# Designing a minibinder against a BclB-related protein from *Bacillus nakamurai*

A lone arginine stands out at this site, a positive charge in a surface made mostly of phenylalanine, threonine and small hydrophobic residues. It belongs to the target, an exosporium glycoprotein BclB-related protein, shown here perhaps as a single domain. Structures and outcomes alike are computed, so read every effect below as likely but untested.

Target sequence: MSEGGAIDLTGAGGTLLNFAFSAPRSGTITSIAGYFSTTAALSLVGSTVTITAQLYSSTVPNNTFTPIPGAAVTLSPPLTGILSIGTIINGITTGLNISVTPQTRIFTACFPFCQKQPWHTV

Starting design, a minibinder: MSFAVRLTIEITFTDENGRKAVFRTRMNMEAPADALRAGSGAEFLELMARARSLTVEQEFEFLN

Predicted starting complex, target first:
């Protein structure tokens, strides 16, 4: 029942669990903002990469995390071409009304979604 | 060669008493350049597990 986009943070020897955090009390998530920059040059010639951050949560004492609907931000502009060191993209999602409780753990996954079209074939 | 990036994610909360807070995660990651792929949560976890260099800093701050 953990299919459909759920992720298991016990992989990699459990080190990824350190990147989740707990809500200190009940409340509401209202925004998520993202900032991404390169710290080395990168070539994306022939590709376009869209960076999206998505929040995942677990509300029970297990390490299975499911995506929180709507709790995502897509950074703009999409990345392509030759990127120098210090290339920056960012984004923000506001107006969220996502309820959390003290048993809610939050993990942020960042998807370097690459839409590559090497050449035709059709 | 490596793909090296910095990512900062900032989540804004309003708690049950109306106080606002920010949770911030800063990640520095260096991974093989061929690790850039169309992504899923599972692929991101594998990317983090195979990174040649990974640091994560987290902080929580009330805005009062």
């Amino acid at each position: 029942m953990s299919e459909g986009g759920a992720i298991d943070l016990t992989g990699a020897g459990g080190t990824l669990l350190n990147f989740a955090f707990s809500a200190p009390r009940s409340g509401t998530i209202t925004s998520i903002a993202g900032y991404f920059s390169t710290t080395a040059a990168l070539s994306l010639v022939g590709s376009t990469v869209t960076i999206t951050a998505q929040l995942y949560s677990s509300t029970v004492p297990n390490n299975t995390f499911t995506p929180i609907p709507g709790a995502a931000v897509t950074l703009s502009p999409p990345l392509t071409g030759i990127l120098s060191i210090g290339t920056i993209i960012n984004g923000i999602t506001t107006g969220l009304n996502i309820s959390v409780t003290p048993q809610t753990r939050i993990f942020t996954a960042c998807f370097p979604f690459c839409q590559k079209q090497p050449w035709h074939t059709v | 060669m490596s793909f090296a990036v910095r990512l900062t994610i900032e989540i804004t909360f309003t708690d049950e008493n109306g106080r606002k807070a920010v949770f911030r995660t800063r990640m520095n990651m260096e991974a093989p350049a061929d690790a850039l792929r169309a992504g899923s949560g599972a692929e991101f976890l594998e990317l983090m597990a195979r990174a040649r260099s990974l640091t994560v800093e987290q902080e929580f701050e009330f805005l009062n």

The arginine is the target's Arg25, and the binder's Asp15 forms a salt bridge with it. Asp15 lies on the binder's strand 1, which pairs backbone to backbone with the target between Thr28 and Thr39. Helix 1 and strands 2 and 3 supply further side chains. Each round mutates the parent, the best design so far.

## Round 1: A4L + T8F + F13Q + E16S

Three of these residues pair through their backbones: Ala4 with the target's Thr39, Thr8 with Tyr35 and Glu16 with Ser26. Phe13 packs against the target's Ala23 and Val100. The combination is far inferior by the score, and the parent stays. Leu4 and Phe8 keep their pairing, but Ser16 loses its own. Gln13 trades its old contacts for Gly27 and a side-chain hydrogen bond to the backbone of Arg25. A polar group probably suits the Ala23 and Val100 patch poorly, though four mutations share the result.

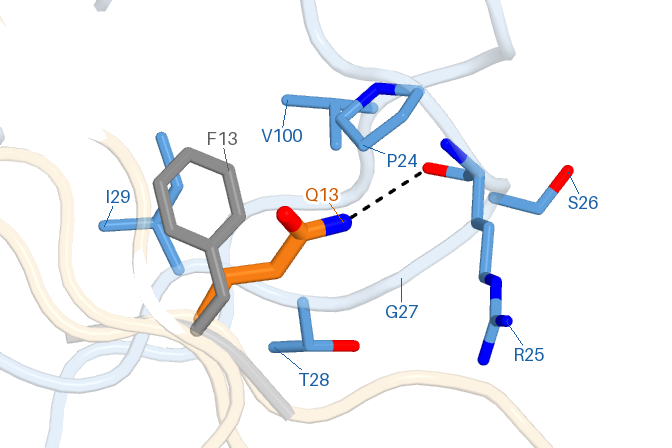
F13Q with the target's Arg25, Gly27 and Val100 among the residues drawn; the old side chain is gray, the new one orange and the target blue. Each close-up shows one of several predicted models, with close polar atoms joined by dashes; the description keeps to bonds found in a majority of the models.

## Round 2: F3I + E10R + D15E + L54V

Phe3 touches the target's Phe36 and Leu42, Glu10 pairs with Ala33 through its backbone, Asp15 holds Arg25, and Leu54 packs on Phe19. By the score the new design is level with the parent, which is kept. Ile3 retains only Leu42, Val54 merely grazes Phe19, and Glu15 rests on Arg25 without a salt bridge. Arg10 still pairs as before; its side chain likely matters little because the backbone makes the contact.

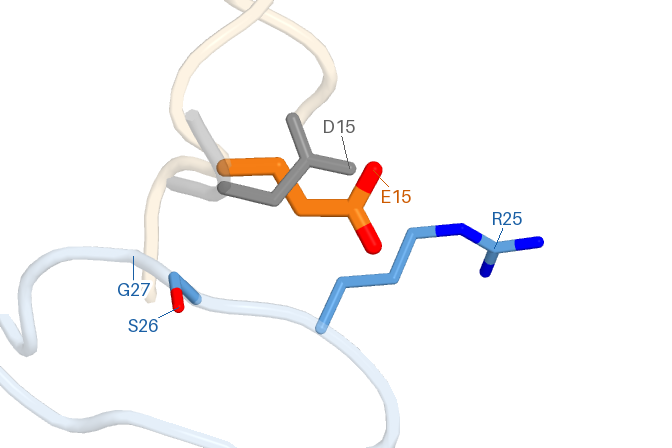
D15E beside the target's Arg25, Ser26 and Gly27.

## Round 3: I11L + T12A + F44Y

Ile11 packs on the target's Phe21, Ile29 and Leu55. Thr12 pairs with Thr30 and Ser31 and makes a further hydrogen bond to Ser31. On helix 1, Phe44 covers Phe107, Ala109 and Cys110. There is no clear predicted gain or loss, so the parent remains. Leu11 adds Ile32, Tyr44 adds Phe111, and Ala12 keeps only the pairing and a light packing contact. Leucine and tyrosine probably pass because they preserve the hydrophobic or aromatic character of what they replace.

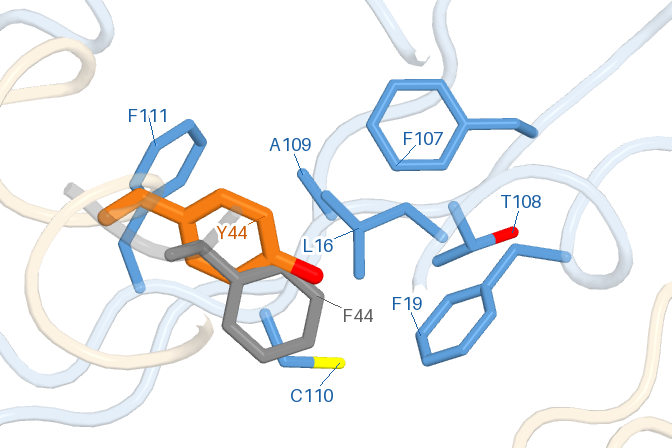
F44Y among the target's Phe107, Ala109, Cys110 and Phe111.

## Round 4: D15G + F23S + Q58L

Asp15 makes the salt bridge to the target's Arg25, Phe23 packs on Phe21, and Gln58 both packs on Phe19 and hydrogen-bonds to its backbone. The triple mutant is inferior by the score; the parent is unchanged. Gly15 only skims Ser26 and Gly27, Ser23 still meets Phe21, and Leu58 sits loosely near Phe19. The likeliest cost is lost polar partnering, since neither glycine nor leucine has a side chain that can replace it.

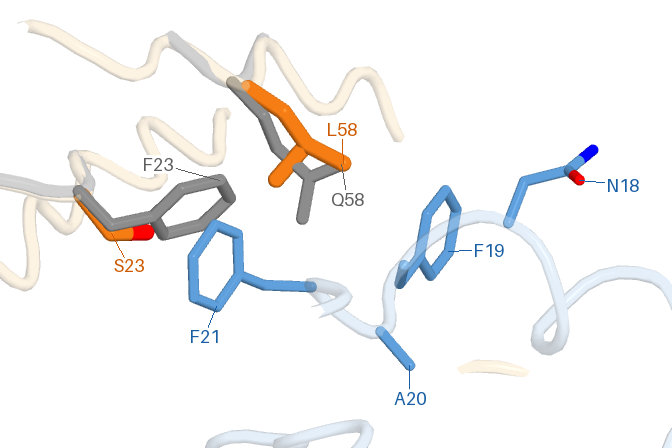
Q58L and F23S with the target's Asn18, Phe19, Ala20 and Phe21.

## Round 5: E10Q + T14E + R37M

Glu10 and Thr14 pair through their backbones with the target's Ala33 and Thr28, while Arg37, in a loop, lies loosely near Pro112, Phe113 and Cys114. The score hardly moves, and the parent stands. Both strand pairings survive, and Met37 makes equally loose contacts, now including Leu44 and Lys116. Where the backbone does the work, a changed side chain probably costs little.

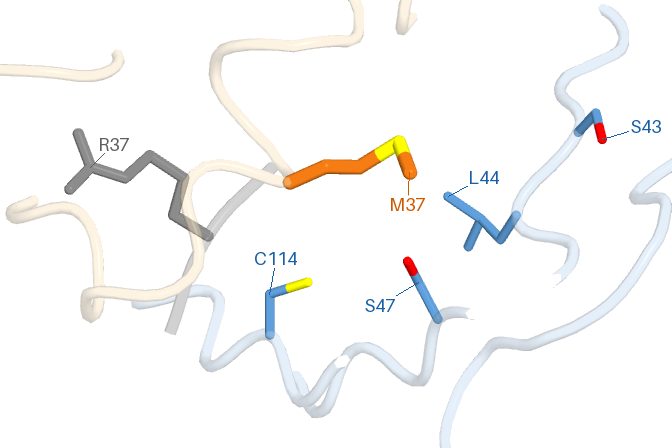
R37M near the target's Leu44, Ser47 and Cys114, with the old binder laid onto the new pose.

## Round 6: I9M + E10S + L36S + F44R

Ile9 packs on the target's Ala53 and Thr108, Glu10 pairs with Ala33, Leu36 hovers near Leu42, Leu44 and Pro112, and Phe44 covers Phe107, Ala109 and Cys110. A large predicted loss follows, and the parent is retained. Met9 gains Ile32 and Gly34, and Ser10 still pairs, but Ser36 has only a faint contact with Cys114. Arg44 shifts to Phe111 and Phe113. A charge in this greasy patch is a plausible culprit, though not an isolated one.

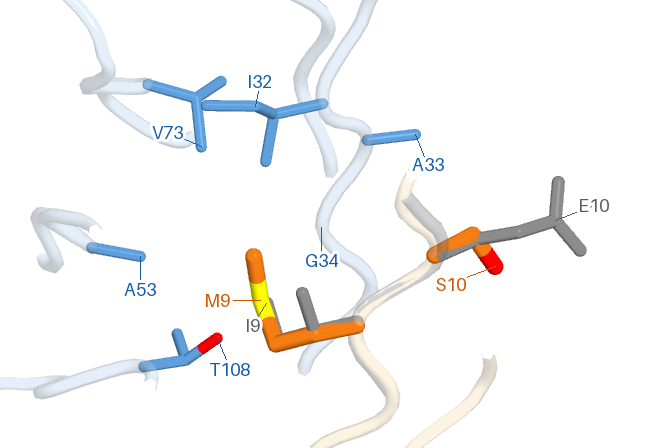
I9M and E10S with the target's Ile32, Ala33, Ala53 and Thr108 among the residues drawn.

## Round 7: R6I + I9V + E16I + L36H

Arg6 and Glu16 pair with the target's Ser37 and Ser26, Ile9 packs on Ala53 and Thr108, and Leu36 lies loosely near Leu42, Leu44 and Pro112. This set is inferior by the score, leaving the parent in place. Ile6 and Ile16 keep their pairing and add packing, and His36 settles on Leu44 and Val49. Val9 loses Ala53, perhaps because it is shorter, but the contacts do not fully explain the result.

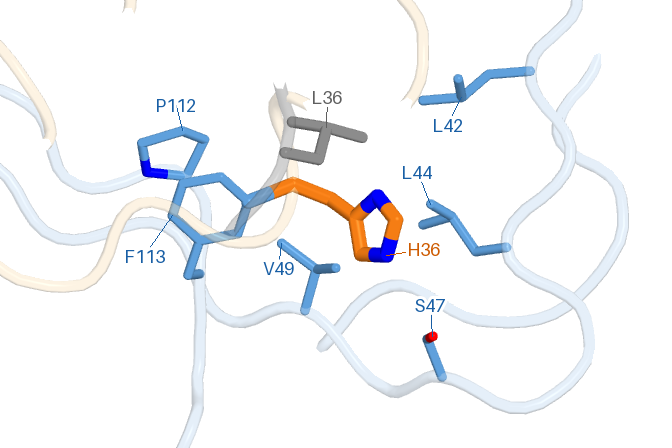
L36H near the target's Leu44, Val49 and Pro112.

## Round 8: L7K + T8L + N17W + F23N

Leu7 packs on the target's Phe36 and Cys110, Thr8 pairs with Tyr35, Asn17 brushes Arg25, and Phe23 meets Phe21. The new design is far inferior by the score, and the parent holds. Yet every mutated position keeps its contacts, and Leu8 even adds packing on Tyr35. The contact pattern therefore says little; one possibility is that a charged lysine is a poor match for Phe36 and Cys110.

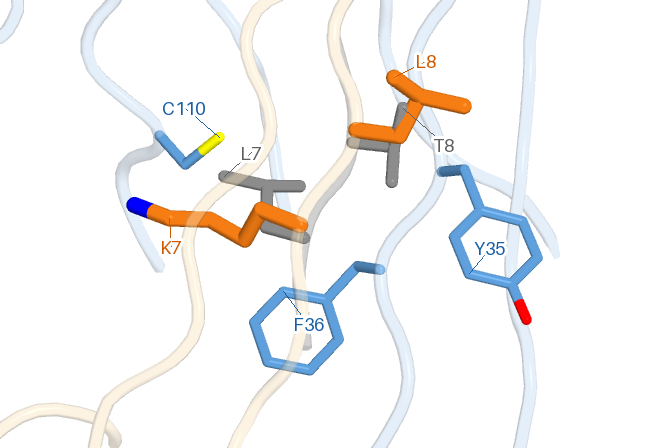
L7K and T8L with the target's Tyr35, Phe36 and Cys110.

## Round 9: M1Q + V5F + L47F + V56I

Met1 and Leu47 have no steady contact. Val5 packs on the target's Phe36 and bonds through its backbone to Thr39, while Val56 packs on Phe19. The quadruple mutant is superior by the score and becomes the new parent. Phe5 and Ile56 keep their contacts, Gln1 reaches Leu42, and Phe47 reaches Pro112. Larger hydrophobic side chains probably cover more of this nonpolar surface, but no single mutation can claim the gain.

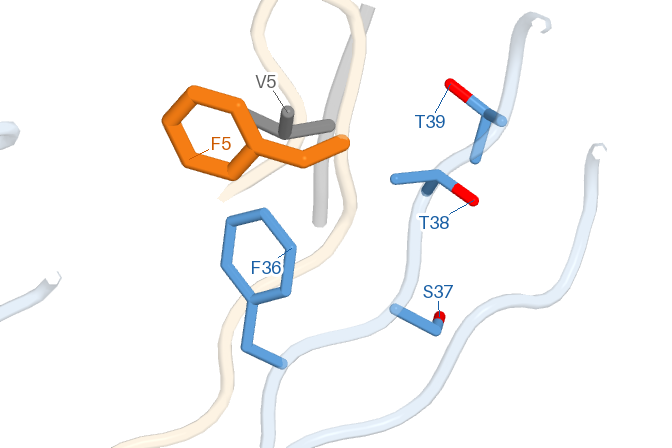
V5F with the target's Phe36, Ser37, Thr38 and Thr39.

## Round 10: F13Y + F23Y + R37L

In the new parent, Phe13 packs on the target's Ala23, Ser26, Gly27, Thr28 and Val100. Phe23 meets Phe21, and Arg37 grazes Cys114. The outcome is a draw, so the parent carries on. Tyr13 keeps Ala23, Gly27 and Val100 and adds a side-chain hydrogen bond to the backbone of Arg25. Tyr23 keeps Phe21, and Leu37 finds Lys116. Tyrosine likely serves because it retains the aromatic ring.

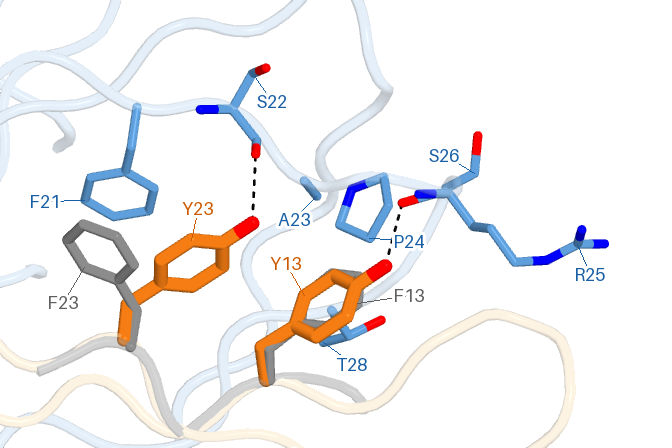
F13Y and F23Y with the target's Phe21, Ala23, Arg25 and Thr28 among the residues drawn.

## Round 11: F5L + I11V + R37I

Phe5 packs on the target's Phe36, Ile11 on Phe21, Ile29 and Leu55, and Arg37 grazes Cys114. The score reports a predicted loss, and the parent is not replaced. Leu5 keeps its contacts, Val11 drops Phe21, and Ile37 touches nothing steadily. Reduced side-chain size at positions 5 and 11 may explain the loss, but the two are not separated.

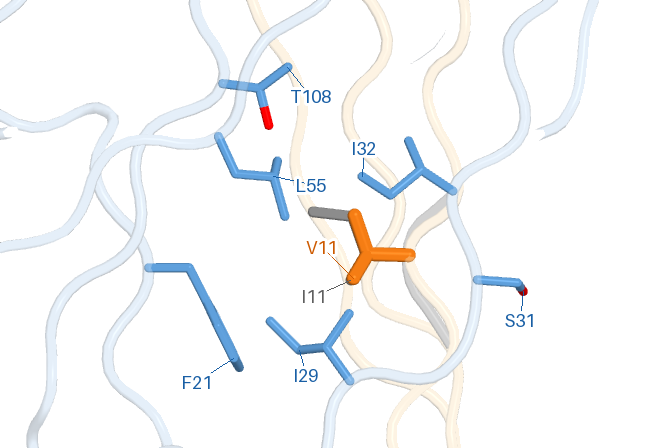
I11V with the target's Phe21, Ile29 and Leu55 among the residues drawn.

## Round 12: F5W + I9F + F44V + F47L

Phe5 packs on the target's Phe36, Ile9 on Ala53 and Thr108, and Phe47 on Pro112. Phe44 now spans Ile7, Leu16, Phe107, Ala109, Cys110 and Phe111. Inferior by the score, the set is dropped. Trp5 and Leu47 keep their contacts and Phe9 adds Gly34, but Val44 retains only Phe111. That shrinkage is the most visible loss and may be part of the cause.

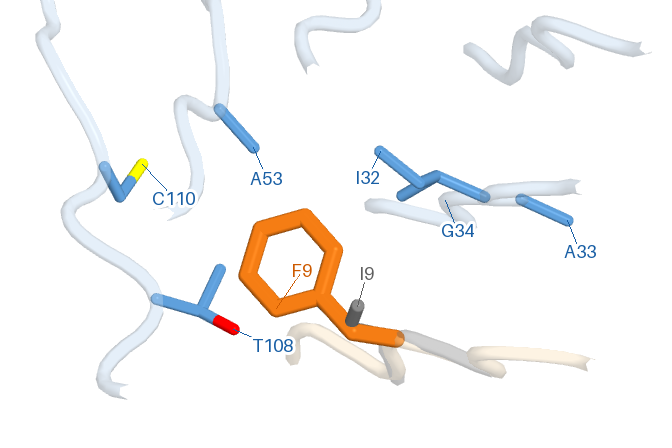
I9F with the target's Gly34, Ala53, Thr108 and Cys110 among the residues drawn.

## Round 13: D15S + F23L + E43M + F44G

Asp15 bridges to the target's Arg25, Phe23 packs on Phe21, Glu43 grazes the target's Glu3, and Phe44 covers its broad patch from Ile7 to Phe111. Parent and mutant score about the same, so the parent stays. Ser15 still touches Arg25, Leu23 keeps Phe21, and Gly44 barely reaches Cys110 and Phe111. Met43 now packs on Phe111, which might offset part of the missing ring; the contacts do not settle it.

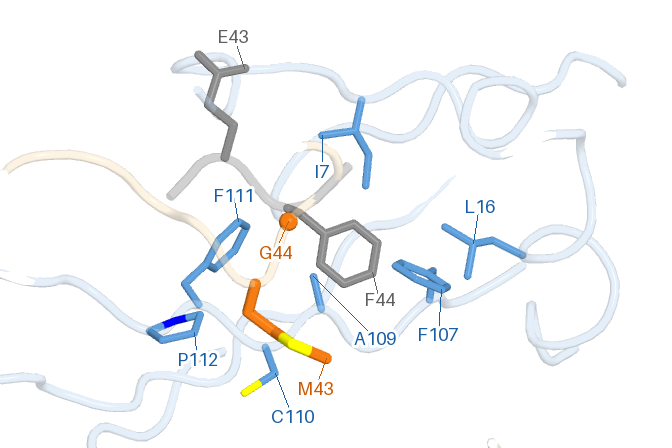
F44G and E43M with the target's Leu16, Phe107, Cys110 and Phe111 among the residues drawn.

## Round 14: T25R + E43D + F62Y

The binder's Thr25, on strand 2, has no steady contact. Glu43 grazes the target's Glu3, and Phe62 packs on the target's Arg25. This design is superior by the score and is the parent from here on. The binder's new Arg25 packs on the target's Phe107, and its side chain hydrogen-bonds to the backbone of Phe19 and Thr108. Asp43 has no steady contact, and Tyr62 only grazes. Arginine's length and polarity probably allow contacts that threonine lacks, although three mutations arrive together.

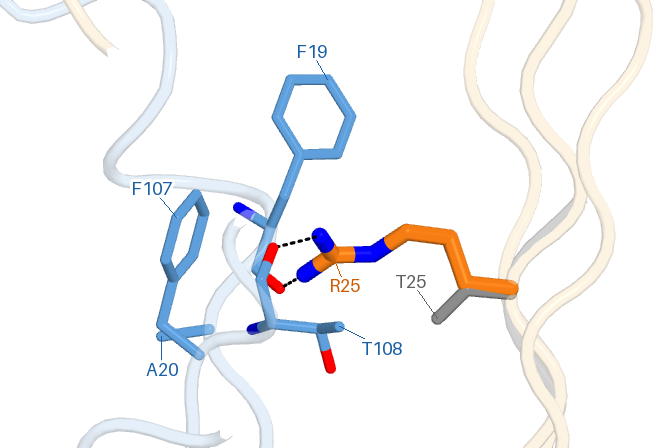
T25R with the target's Phe19, Ala20, Phe107 and Thr108.

## Round 15: F13T + A38Y + L45Y

Phe13 packs on the target's Ala23, Ser26, Gly27, Thr28 and Val100, Ala38 grazes Cys114 and Lys116, and Leu45 packs on Ile7 and Gly11. The result is a predicted loss, and the parent survives. Thr13 reaches only Thr28 and Ile29, and Tyr38 finds no steady partner. Tyr45 holds Ile7, adds Leu16 and hydrogen-bonds to the backbone of Asp8. Threonine is probably too small to cover Ala23 and Val100.

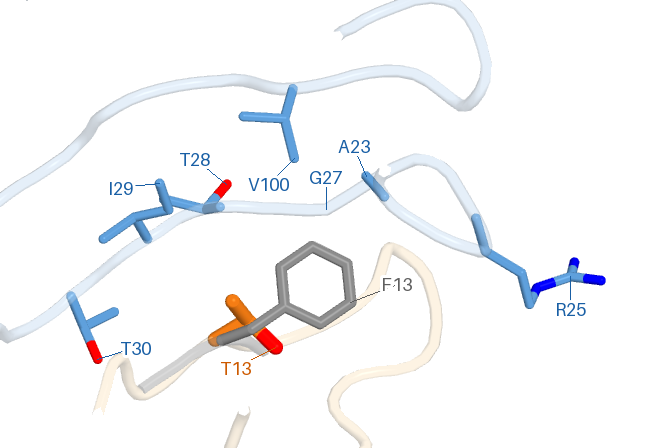
F13T with the target's Ala23, Thr28, Ile29 and Val100 among the residues drawn.

## Round 16: F5L + L36V + A42L

Phe5 packs on the target's Phe36, Leu36 now packs on Val49, Pro112 and Cys114, and Ala42 grazes Phe111 and Pro112. Again the mutant is inferior by the score, and the parent is kept. Leu5 holds its contacts, Leu42 still only grazes Phe111, and Val36 is left with Val49 alone. The shorter valine may well give up useful packing.

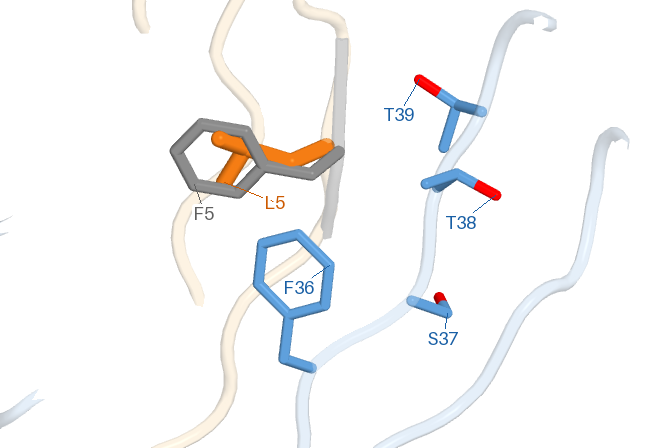
F5L with the target's Phe36, Ser37, Thr38 and Thr39.

## Round 17: T14V + L36N + L45A

Thr14 pairs with the target's Thr28, Leu36 packs on Val49, Pro112 and Cys114, and Leu45 packs on Ile7 and Gly11. The triple mutant proves inferior by the score, so the parent stands. Val14 still pairs, but Asn36 has no steady contact and Ala45 only grazes Leu16. Losing hydrophobic surface at 36 and 45 is the likely reason, with the shares unknown.

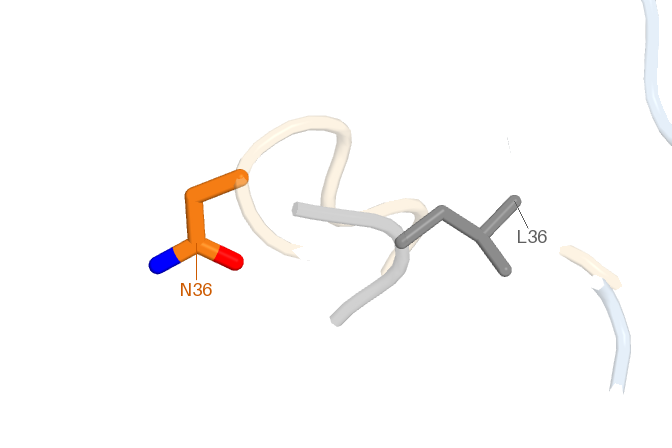
L36N with the old binder laid onto the new pose; no target residue is close enough to be drawn.

## The final design

The best design is the one from round 14, far superior to the start by the score. It carries M1Q + V5F + T25R + E43D + L47F + V56I + F62Y.

Final design: QSFAFRLTIEITFTDENGRKAVFRRRMNMEAPADALRAGSGADFLEFMARARSLTIEQEFEYLN

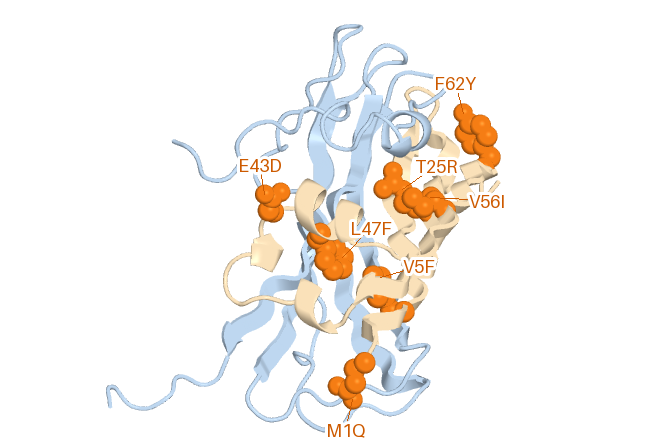
The whole final complex, with the target pale blue, the binder pale orange and the side chains that differ from the start as orange spheres.

## What this target wants from a binder

The predictions favor a strand that pairs with the target between Thr28 and Thr39 and has hydrophobic side chains at alternating positions. At 5, phenylalanine is favored; leucine and tryptophan appear only in losing sets. Position 9 favors isoleucine, with methionine, valine and phenylalanine all in losing sets. Position 11 accepts isoleucine or leucine, and 13 wants an aromatic ring, phenylalanine or tyrosine.

Between them, positions 10 and 14 work through the backbone and tolerate some side-chain changes. Position 8 also pairs this way, but large hydrophobic residues there occur only in far inferior sets.

Elsewhere, leucine is favored at 36 and 45. An aromatic residue at 44 covers the most surface, although glycine once costs nothing overall. Position 23 tolerates tyrosine or leucine, while small polar replacements appear in losing sets. Arginine at 25 and phenylalanine at 47 belong to winning sets, and glutamine at 58 looks worth keeping. An acid at 15 or 16 can answer the target's Arg25, but the salt bridge does not look essential.

What to avoid, on these predictions, is a positive charge at 7 or 44, and polar or undersized side chains at 13 and 36. Because mutations always came in groups, each of these preferences is a lead to test singly.